# Mutating a nanobody against a peptidase domain

The surface this nanobody covers is a patch of strands and loops, mixing charged and hydrophobic side chains, on a peptidase S24/S26A/S26B/S26C domain-containing protein from Hydrocarboniphaga effusa.

Target sequence: MDDVGISAIDIDRQLVRFPSRTFVAQIEGESMIEAGLLDKDFVVAERESHCRHGDIVVALVDGSVTVKYLRDENGEVFLRPANKAHTDIRPKRELQILGLVVGSFRKMV

Starting nanobody: DVQLVESGGGLVQPGGSLRLSCAASESLFSINVVAWYRQGPGEQRELVAVIASDGSTSYADSVKGRFTISRDNAKNMVYLLMSNLRPEDTAVYYCNRGNINPWGQGTQVTVSS

Predicted structure:
Amino acid sequence: MDDVGISAIDIDRQLVRFPSRTFVAQIEGESMIEAGLLDKDFVVAERESHCRHGDIVVALVDGSVTVKYLRDENGEVFLRPANKAHTDIRPKRELQILGLVVGSFRKMV
Amino acid sequence: DVQLVESGGGLVQPGGSLRLSCAASESLFSINVVAWYRQGPGEQRELVAVIASDGSTSYADSVKGRFTISRDNAKNMVYLLMSNLRPEDTAVYYCNRGNINPWGQGTQVTVSS
Repeated sequence: MDDVGISAIDIDRQLVRFPSRTFVAQIEGESMIEAGLLDKDFVVAERESHCRHGDIVVALVDGSVTVKYLRDENGEVFLRPANKAHTDIRPKRELQILGLVVGSFRKMV
Repeated sequence: DVQLVESGGGLVQPGGSLRLSCAASESLFSINVVAWYRQGPGEQRELVAVIASDGSTSYADSVKGRFTISRDNAKNMVYLLMSNLRPEDTAVYYCNRGNINPWGQGTQVTVSS
């Protein structure tokens, strides 16, 4: 028995369900730290129309791309950080969900 | 529970026009953004046009100058006026609050058939 058995794991098979509509984005900043997503982390996202309240999404909002919780409350759709020091983003001109975040990874070196 | 219902599609010749309607089940005053999307056979759904509560608009490059999105908050309606239609505009058209569930049934637009 290996003390620390390291098997080759194909990251594509673990994280990528739909290669043709999956993309990777890099986190900048601390707005999602309470969800375990740190600065410089990578998220794996799927381009799909099926995102719901409570999902973590990559979204275009008022000209900026961001990673946040999707909220749908009382007819209003907005984005919520996972960080109490940050405030909700309520779209004023545009909102488009670019992808559902299905996983993340972090480089240690 | 917000529902958006699409209507106004149909068969039209190239160069023709149609106006699509998107009826909201709740007041548009509480809905920040409404967008039109379209999906051709075997294709992914794509963004066509966006209108915000302040009336600002944006369009996909493929429809700029031909399509106009507008909203009538008093009637809880969003419209897509499509002019100079081309065969490649053939698709099911949907309105949505930003690519978010639930989606409506859509309305079929068919150009040149």

All structures and binding changes here come from a model's assessment of each variant's interface, not from measurement. Numbering runs sequentially along each chain, without an antibody scheme. Each round mutates the template, meaning the best binder so far.

## Round 1

What happens when CDR1 takes Asn32 to Arg and Val33 to Ile?

The pair is computed to be strongly favorable and is carried forward. The starting nanobody has no reliable placement, but now Arg32 forms a salt bridge with target Glu76 and rests against target Arg90 despite their like charges. Ile33 lies against target Pro91, Arg93 and Glu94. Either mutation, or both, may be responsible.

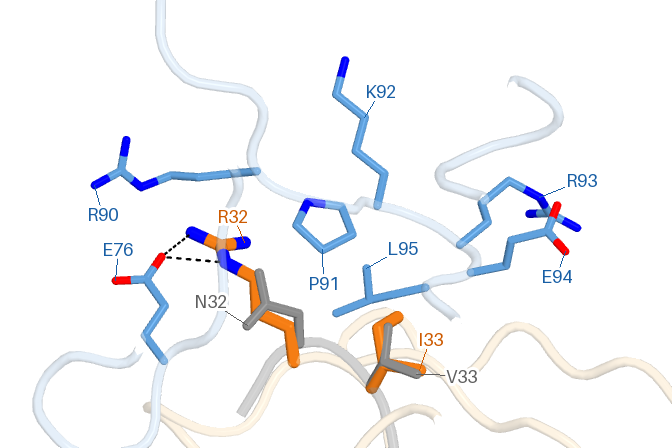
Asn32 to Arg and Val33 to Ile (old side chains gray, new orange) appear with target residues in blue, including Glu76, Arg90 and Pro91. Dashes in these pictures mark polar contacts in a single prediction; the text goes by what most predictions agree on, which may be fewer bonds.

## Round 2

How does Asn101 to Trp in CDR3 fare?

This variant is more likely to bind, by the model, and becomes the template. Trp101 keeps the hydrogen bond and packing with target His50, adding contact with target Arg52 and a backbone hydrogen bond with target Cys51. Its broad ring probably covers this loop better. Elsewhere, binder Tyr37 gains a hydrogen bond to target Gln96.

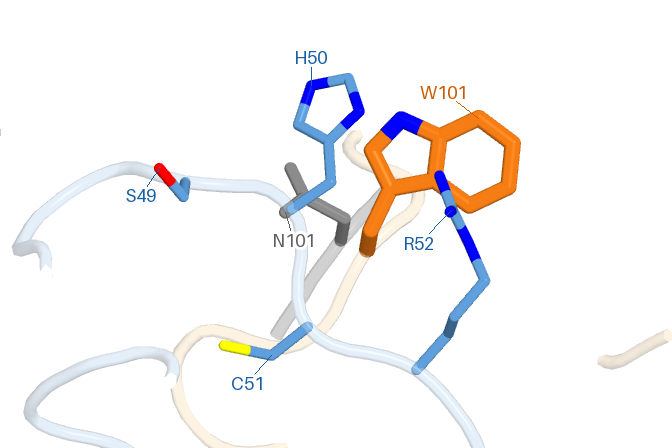
Asn101 to Trp is shown beside target His50, Cys51 and Arg52.

## Round 3

What follows from Arg32 to His with Gly98 to Tyr?

Together they are computed to be highly unfavorable, leaving no dependable placement. Histidine, shorter and mostly neutral, probably cannot keep the salt bridge to target Glu76. Tyrosine may also crowd the spot where binder Gly98 bonds backbone to backbone with target Ile97.

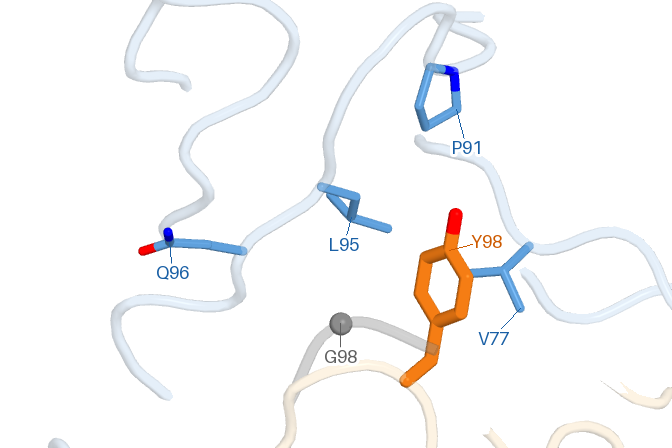
Gly98 to Tyr is drawn among target Val77, Pro91, Leu95 and Gln96.

## Round 4

What do Ile100 to Glu and Trp101 to Ala do?

By the model, binding becomes far less likely, and the nanobody's position is uncertain. Ile100 nestles against target Leu70, Val77 and Ile97 in the template, a hydrophobic patch presumably ill suited to a charge. Alanine also lacks the ring that covers target His50 and Arg52.

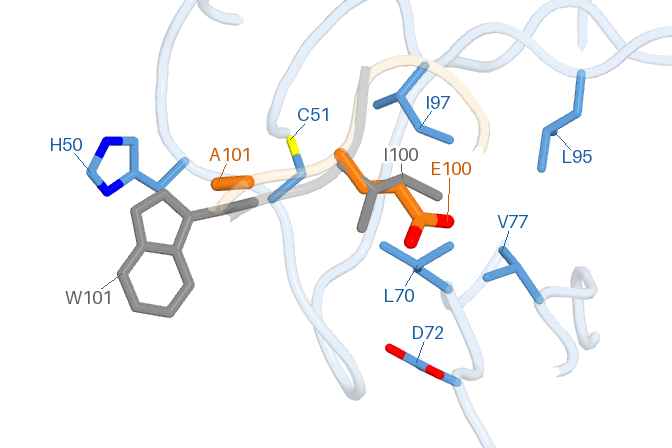
Ile100 to Glu and Trp101 to Ala are overlaid on the template's pose near target His50, Leu70 and Val77.

## Round 5

How does the design respond to Arg97 to Ser in CDR3?

This single mutation is computed to be strongly unfavorable, with no convincing complex. Binder Arg97 makes a salt bridge with target Asp72, hydrogen-bonds to the backbone of target Gly75 and leans on target Val77. Short, neutral serine probably cannot replace these interactions.

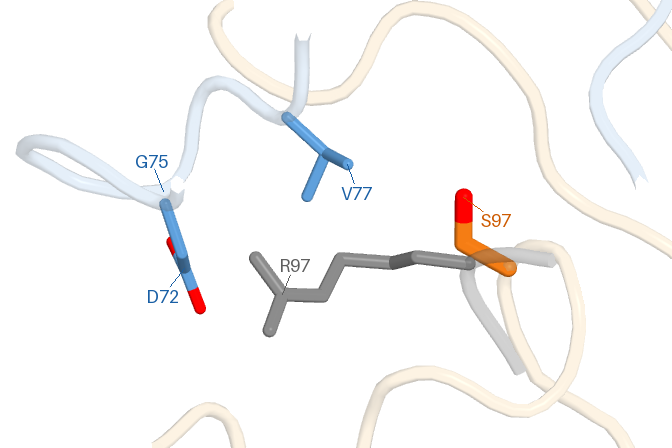
Arg97 to Ser appears with target Asp72, Gly75 and Val77.

## Round 6

What about Arg32 to Gln with Asn99 to Asp?

The variant is much less likely to bind, by the model. Gln32 trades the salt bridge with target Glu76 for a hydrogen bond. Asp99 hydrogen-bonds with target Leu95, Gln96 and Ile97, but binder Tyr37 loses its hold on that glutamine. The new bonds apparently fail to offset the losses.

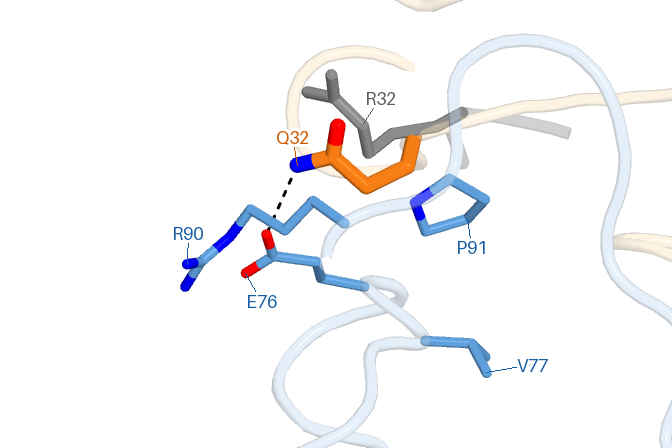
Arg32 to Gln is shown near target Glu76, Arg90 and Pro91.

## Round 7

What comes of Arg97 to Lys and Ile100 to Trp?

The combination is computed to be very unfavorable and cannot be placed reliably. Lysine keeps the charge but may not span target Asp72 and Gly75 as arginine does. Tryptophan may be too bulky for isoleucine's place against target Leu70 and Val77.

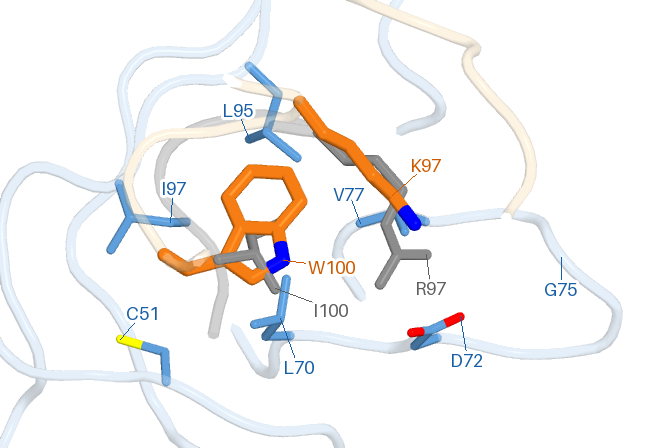
Arg97 to Lys and Ile100 to Trp appear with target Leu70, Asp72 and Val77.

## Round 8

And if the mutations are Arg97 to His and Ile100 to Gln?

Binding is far less likely, by the model, and no trustworthy arrangement emerges. Histidine probably forfeits the salt bridge to target Asp72, while glutamine brings a polar amide to the hydrophobic patch.

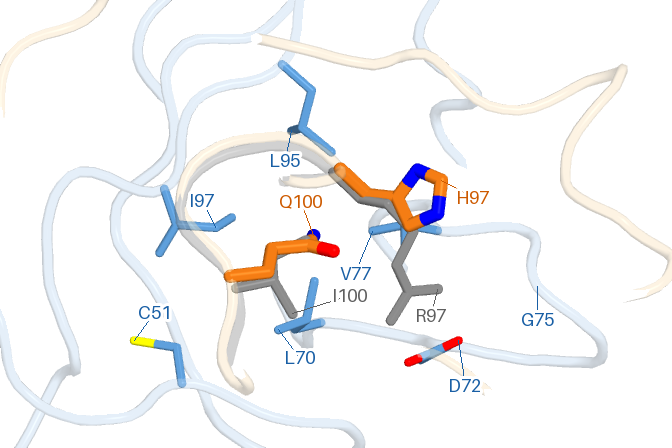
Arg97 to His and Ile100 to Gln are superimposed on the template's pose beside target Leu70, Asp72 and Val77.

## Round 9

Where do Ile100 to Val and Trp101 to Asn lead?

They are computed to be strongly unfavorable. Val100 still touches target Val77 and Ile97 but loses Leu70, and Asn101 keeps target His50 but loses Arg52 and the Cys51 backbone bond. The drop exceeds the gain from Trp101 in round 2, suggesting that the shorter valine also costs something.

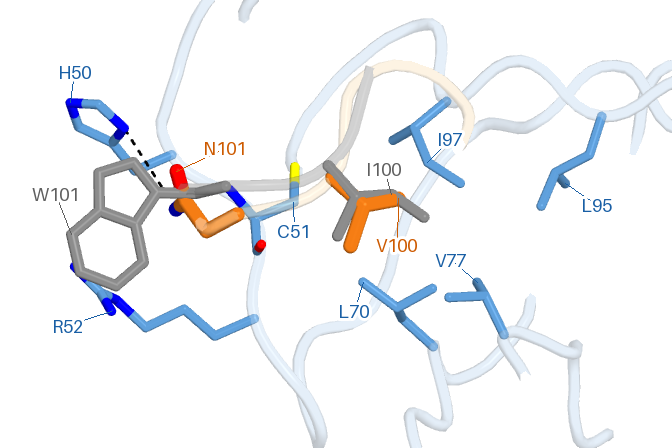
Ile100 to Val and Trp101 to Asn are drawn with target His50, Arg52 and Leu70.

## Round 10

What is the effect of Ile33 to Phe?

It leaves the nanobody much less likely to bind, by the model. The ring touches more of the target, from Pro91 through Leu95, yet binder Val2, Ala52 and Arg97 lose their packing against target Gly75, Arg93 and Val77, respectively. The extra bulk may shift the rest of the interface.

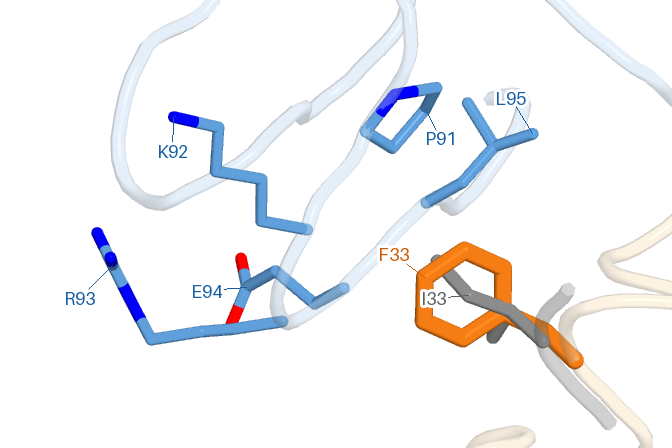
Ile33 to Phe is shown alongside target Pro91 through Leu95.

## Round 11

How do Ile31 to Met and Arg97 to Gly turn out?

The result is computed to be highly unfavorable, with placement uncertain. Ile31 only grazes target Gly75 in the template, so losing arginine's salt bridge to target Asp72 is the likelier cause, in line with round 5.

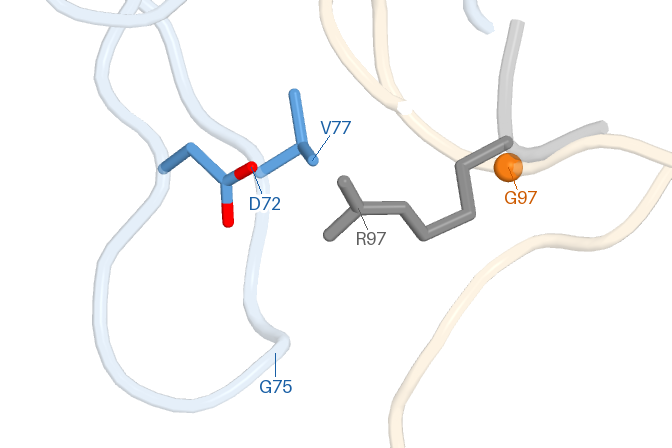
Arg97 to Gly is overlaid on the template's pose near target Asp72, Gly75 and Val77.

## Round 12

What does Trp101 to Gly do alone?

By the model, this variant is less likely to bind. Glycine only brushes target His50 and Cys51, giving up tryptophan's hydrogen bonds and packing. The complex still holds its place, suggesting that the ring reinforces an interface anchored elsewhere.

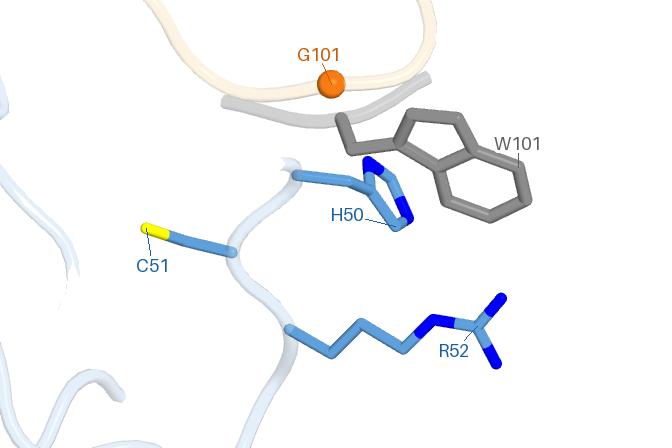
Trp101 to Gly appears beside target His50, Cys51 and Arg52.

## Round 13

What results from Arg97 to Gln with Ile100 to Val?

This pairing is computed to be very unfavorable and yields no reliable complex. Glutamine has no charge to offer target Asp72, and valine probably covers less of the hydrophobic patch, as in round 9.

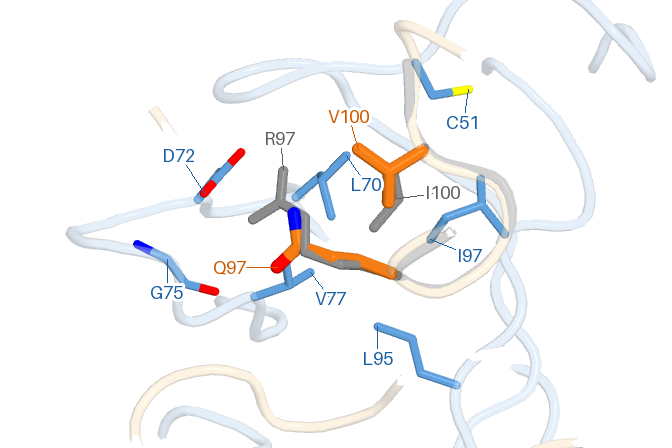
Arg97 to Gln and Ile100 to Val are laid over the template's pose near target Leu70, Asp72 and Val77.

## Round 14

How does Ile33 to Thr fare alongside Ser56 to Asn in CDR2?

The nanobody becomes far less likely to bind, by the model, and has no clear position. Smaller, polar threonine may fit poorly where isoleucine meets target Pro91 and Glu94. Ser56 only skims target Arg93, though its mutation could contribute.

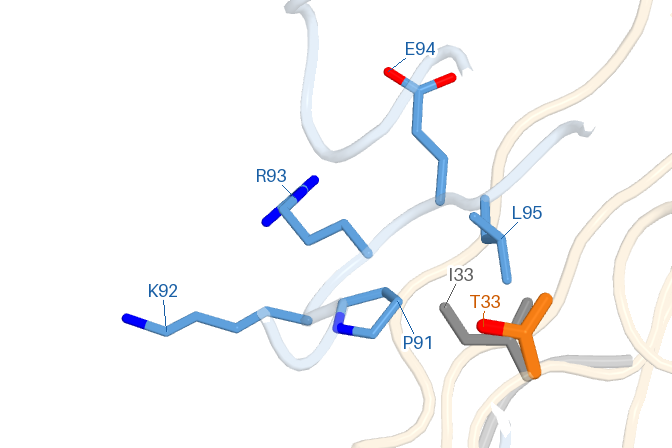
Ile33 to Thr is superimposed on the template's pose beside target Pro91 through Leu95.

## Round 15

What happens with Gly98 to Phe?

The mutation is computed to be strongly unfavorable, leaving no credible placement. Glycine's backbone bond with target Ile97 requires a close approach, which a ring probably blocks. Tyrosine in round 3 fits the same reading.

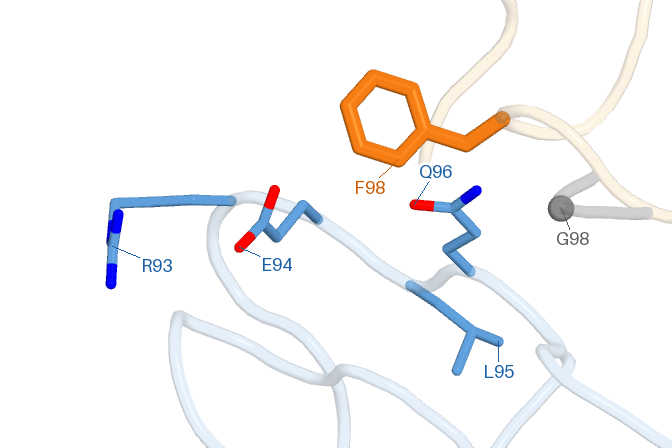
Gly98 to Phe is drawn with target Arg93 through Gln96.

## Round 16

What follows from Asp54 to Gln and Asn99 to Gly?

The pair is computed to be favorable, giving a new template. Binder position 54 has only marginal contact with target Lys92 either way, and Gly99 gives up asparagine's hydrogen bond and packing with target Ile97. Binder Arg32, Ile33 and Arg45 gain contacts with target Arg90, Leu95 and Glu48, respectively, while binder Val2 and Tyr37 lose theirs. The nanobody may settle differently, but the contacts do not clearly explain the gain.

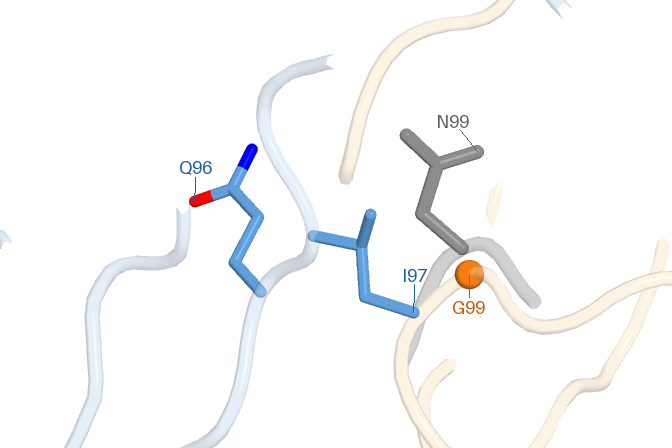
Asn99 to Gly appears next to target Gln96 and Ile97.

## Round 17

What is the effect of Arg32 to Leu?

Binding is much less likely, by the model, with no dependable placement. Leucine removes the like charge near target Arg90 but also the salt bridge to target Glu76, which appears to matter more.

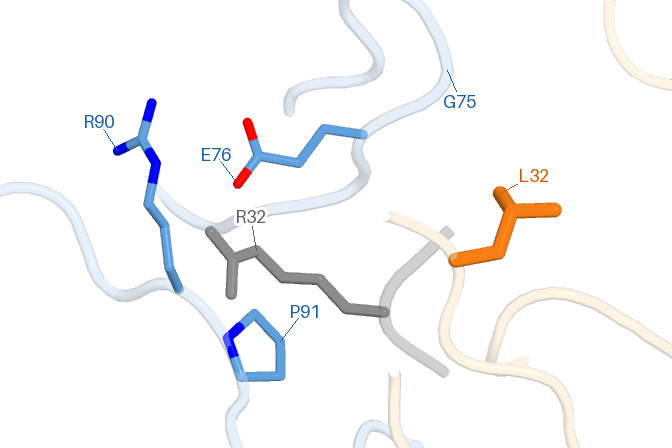
Arg32 to Leu is shown with target Glu76, Arg90 and Pro91.

## What the target wants

The best design comes from round 16 and carries Asn32 to Arg, Val33 to Ile, Asp54 to Gln, Asn99 to Gly and Asn101 to Trp. Its interface is confidently predicted, and by the model it is far more likely to bind than the start.

Final nanobody: DVQLVESGGGLVQPGGSLRLSCAASESLFSIRIVAWYRQGPGEQRELVAVIASQGSTSYADSVKGRFTISRDNAKNMVYLLMSNLRPEDTAVYYCNRGGIWPWGQGTQVTVSS

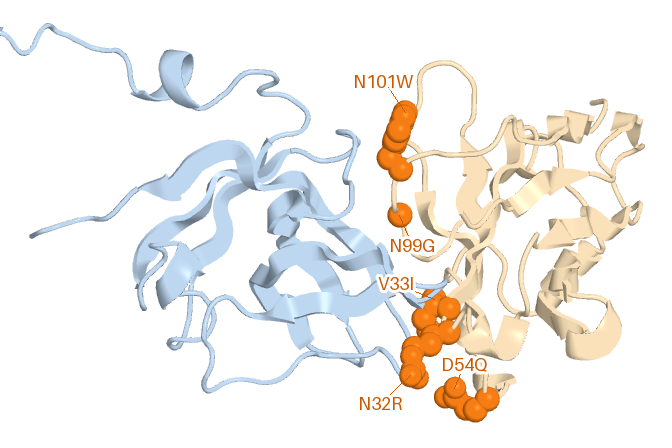
The whole complex shows the target in pale blue and the binder in pale orange, with mutated side chains as orange spheres.

The predictions favor arginines at binder positions 32 and 97, paired with target Glu76 and Asp72. They favor isoleucine at 33, against the target loop around Pro91, and at 100, on the hydrophobic patch around target Leu70 and Val77. Glycine at 98 suits backbone pairing with target Ile97, and tryptophan at 101 covers target His50 and Arg52. Binder Gln54 and Gly99 are supported only as a pair.

The predictions disfavor replacing either arginine, putting a ring at 33 or 98, and removing the ring at 101. Charged, polar, larger or smaller residues at 100 also look unpromising, though each is tested only alongside another mutation.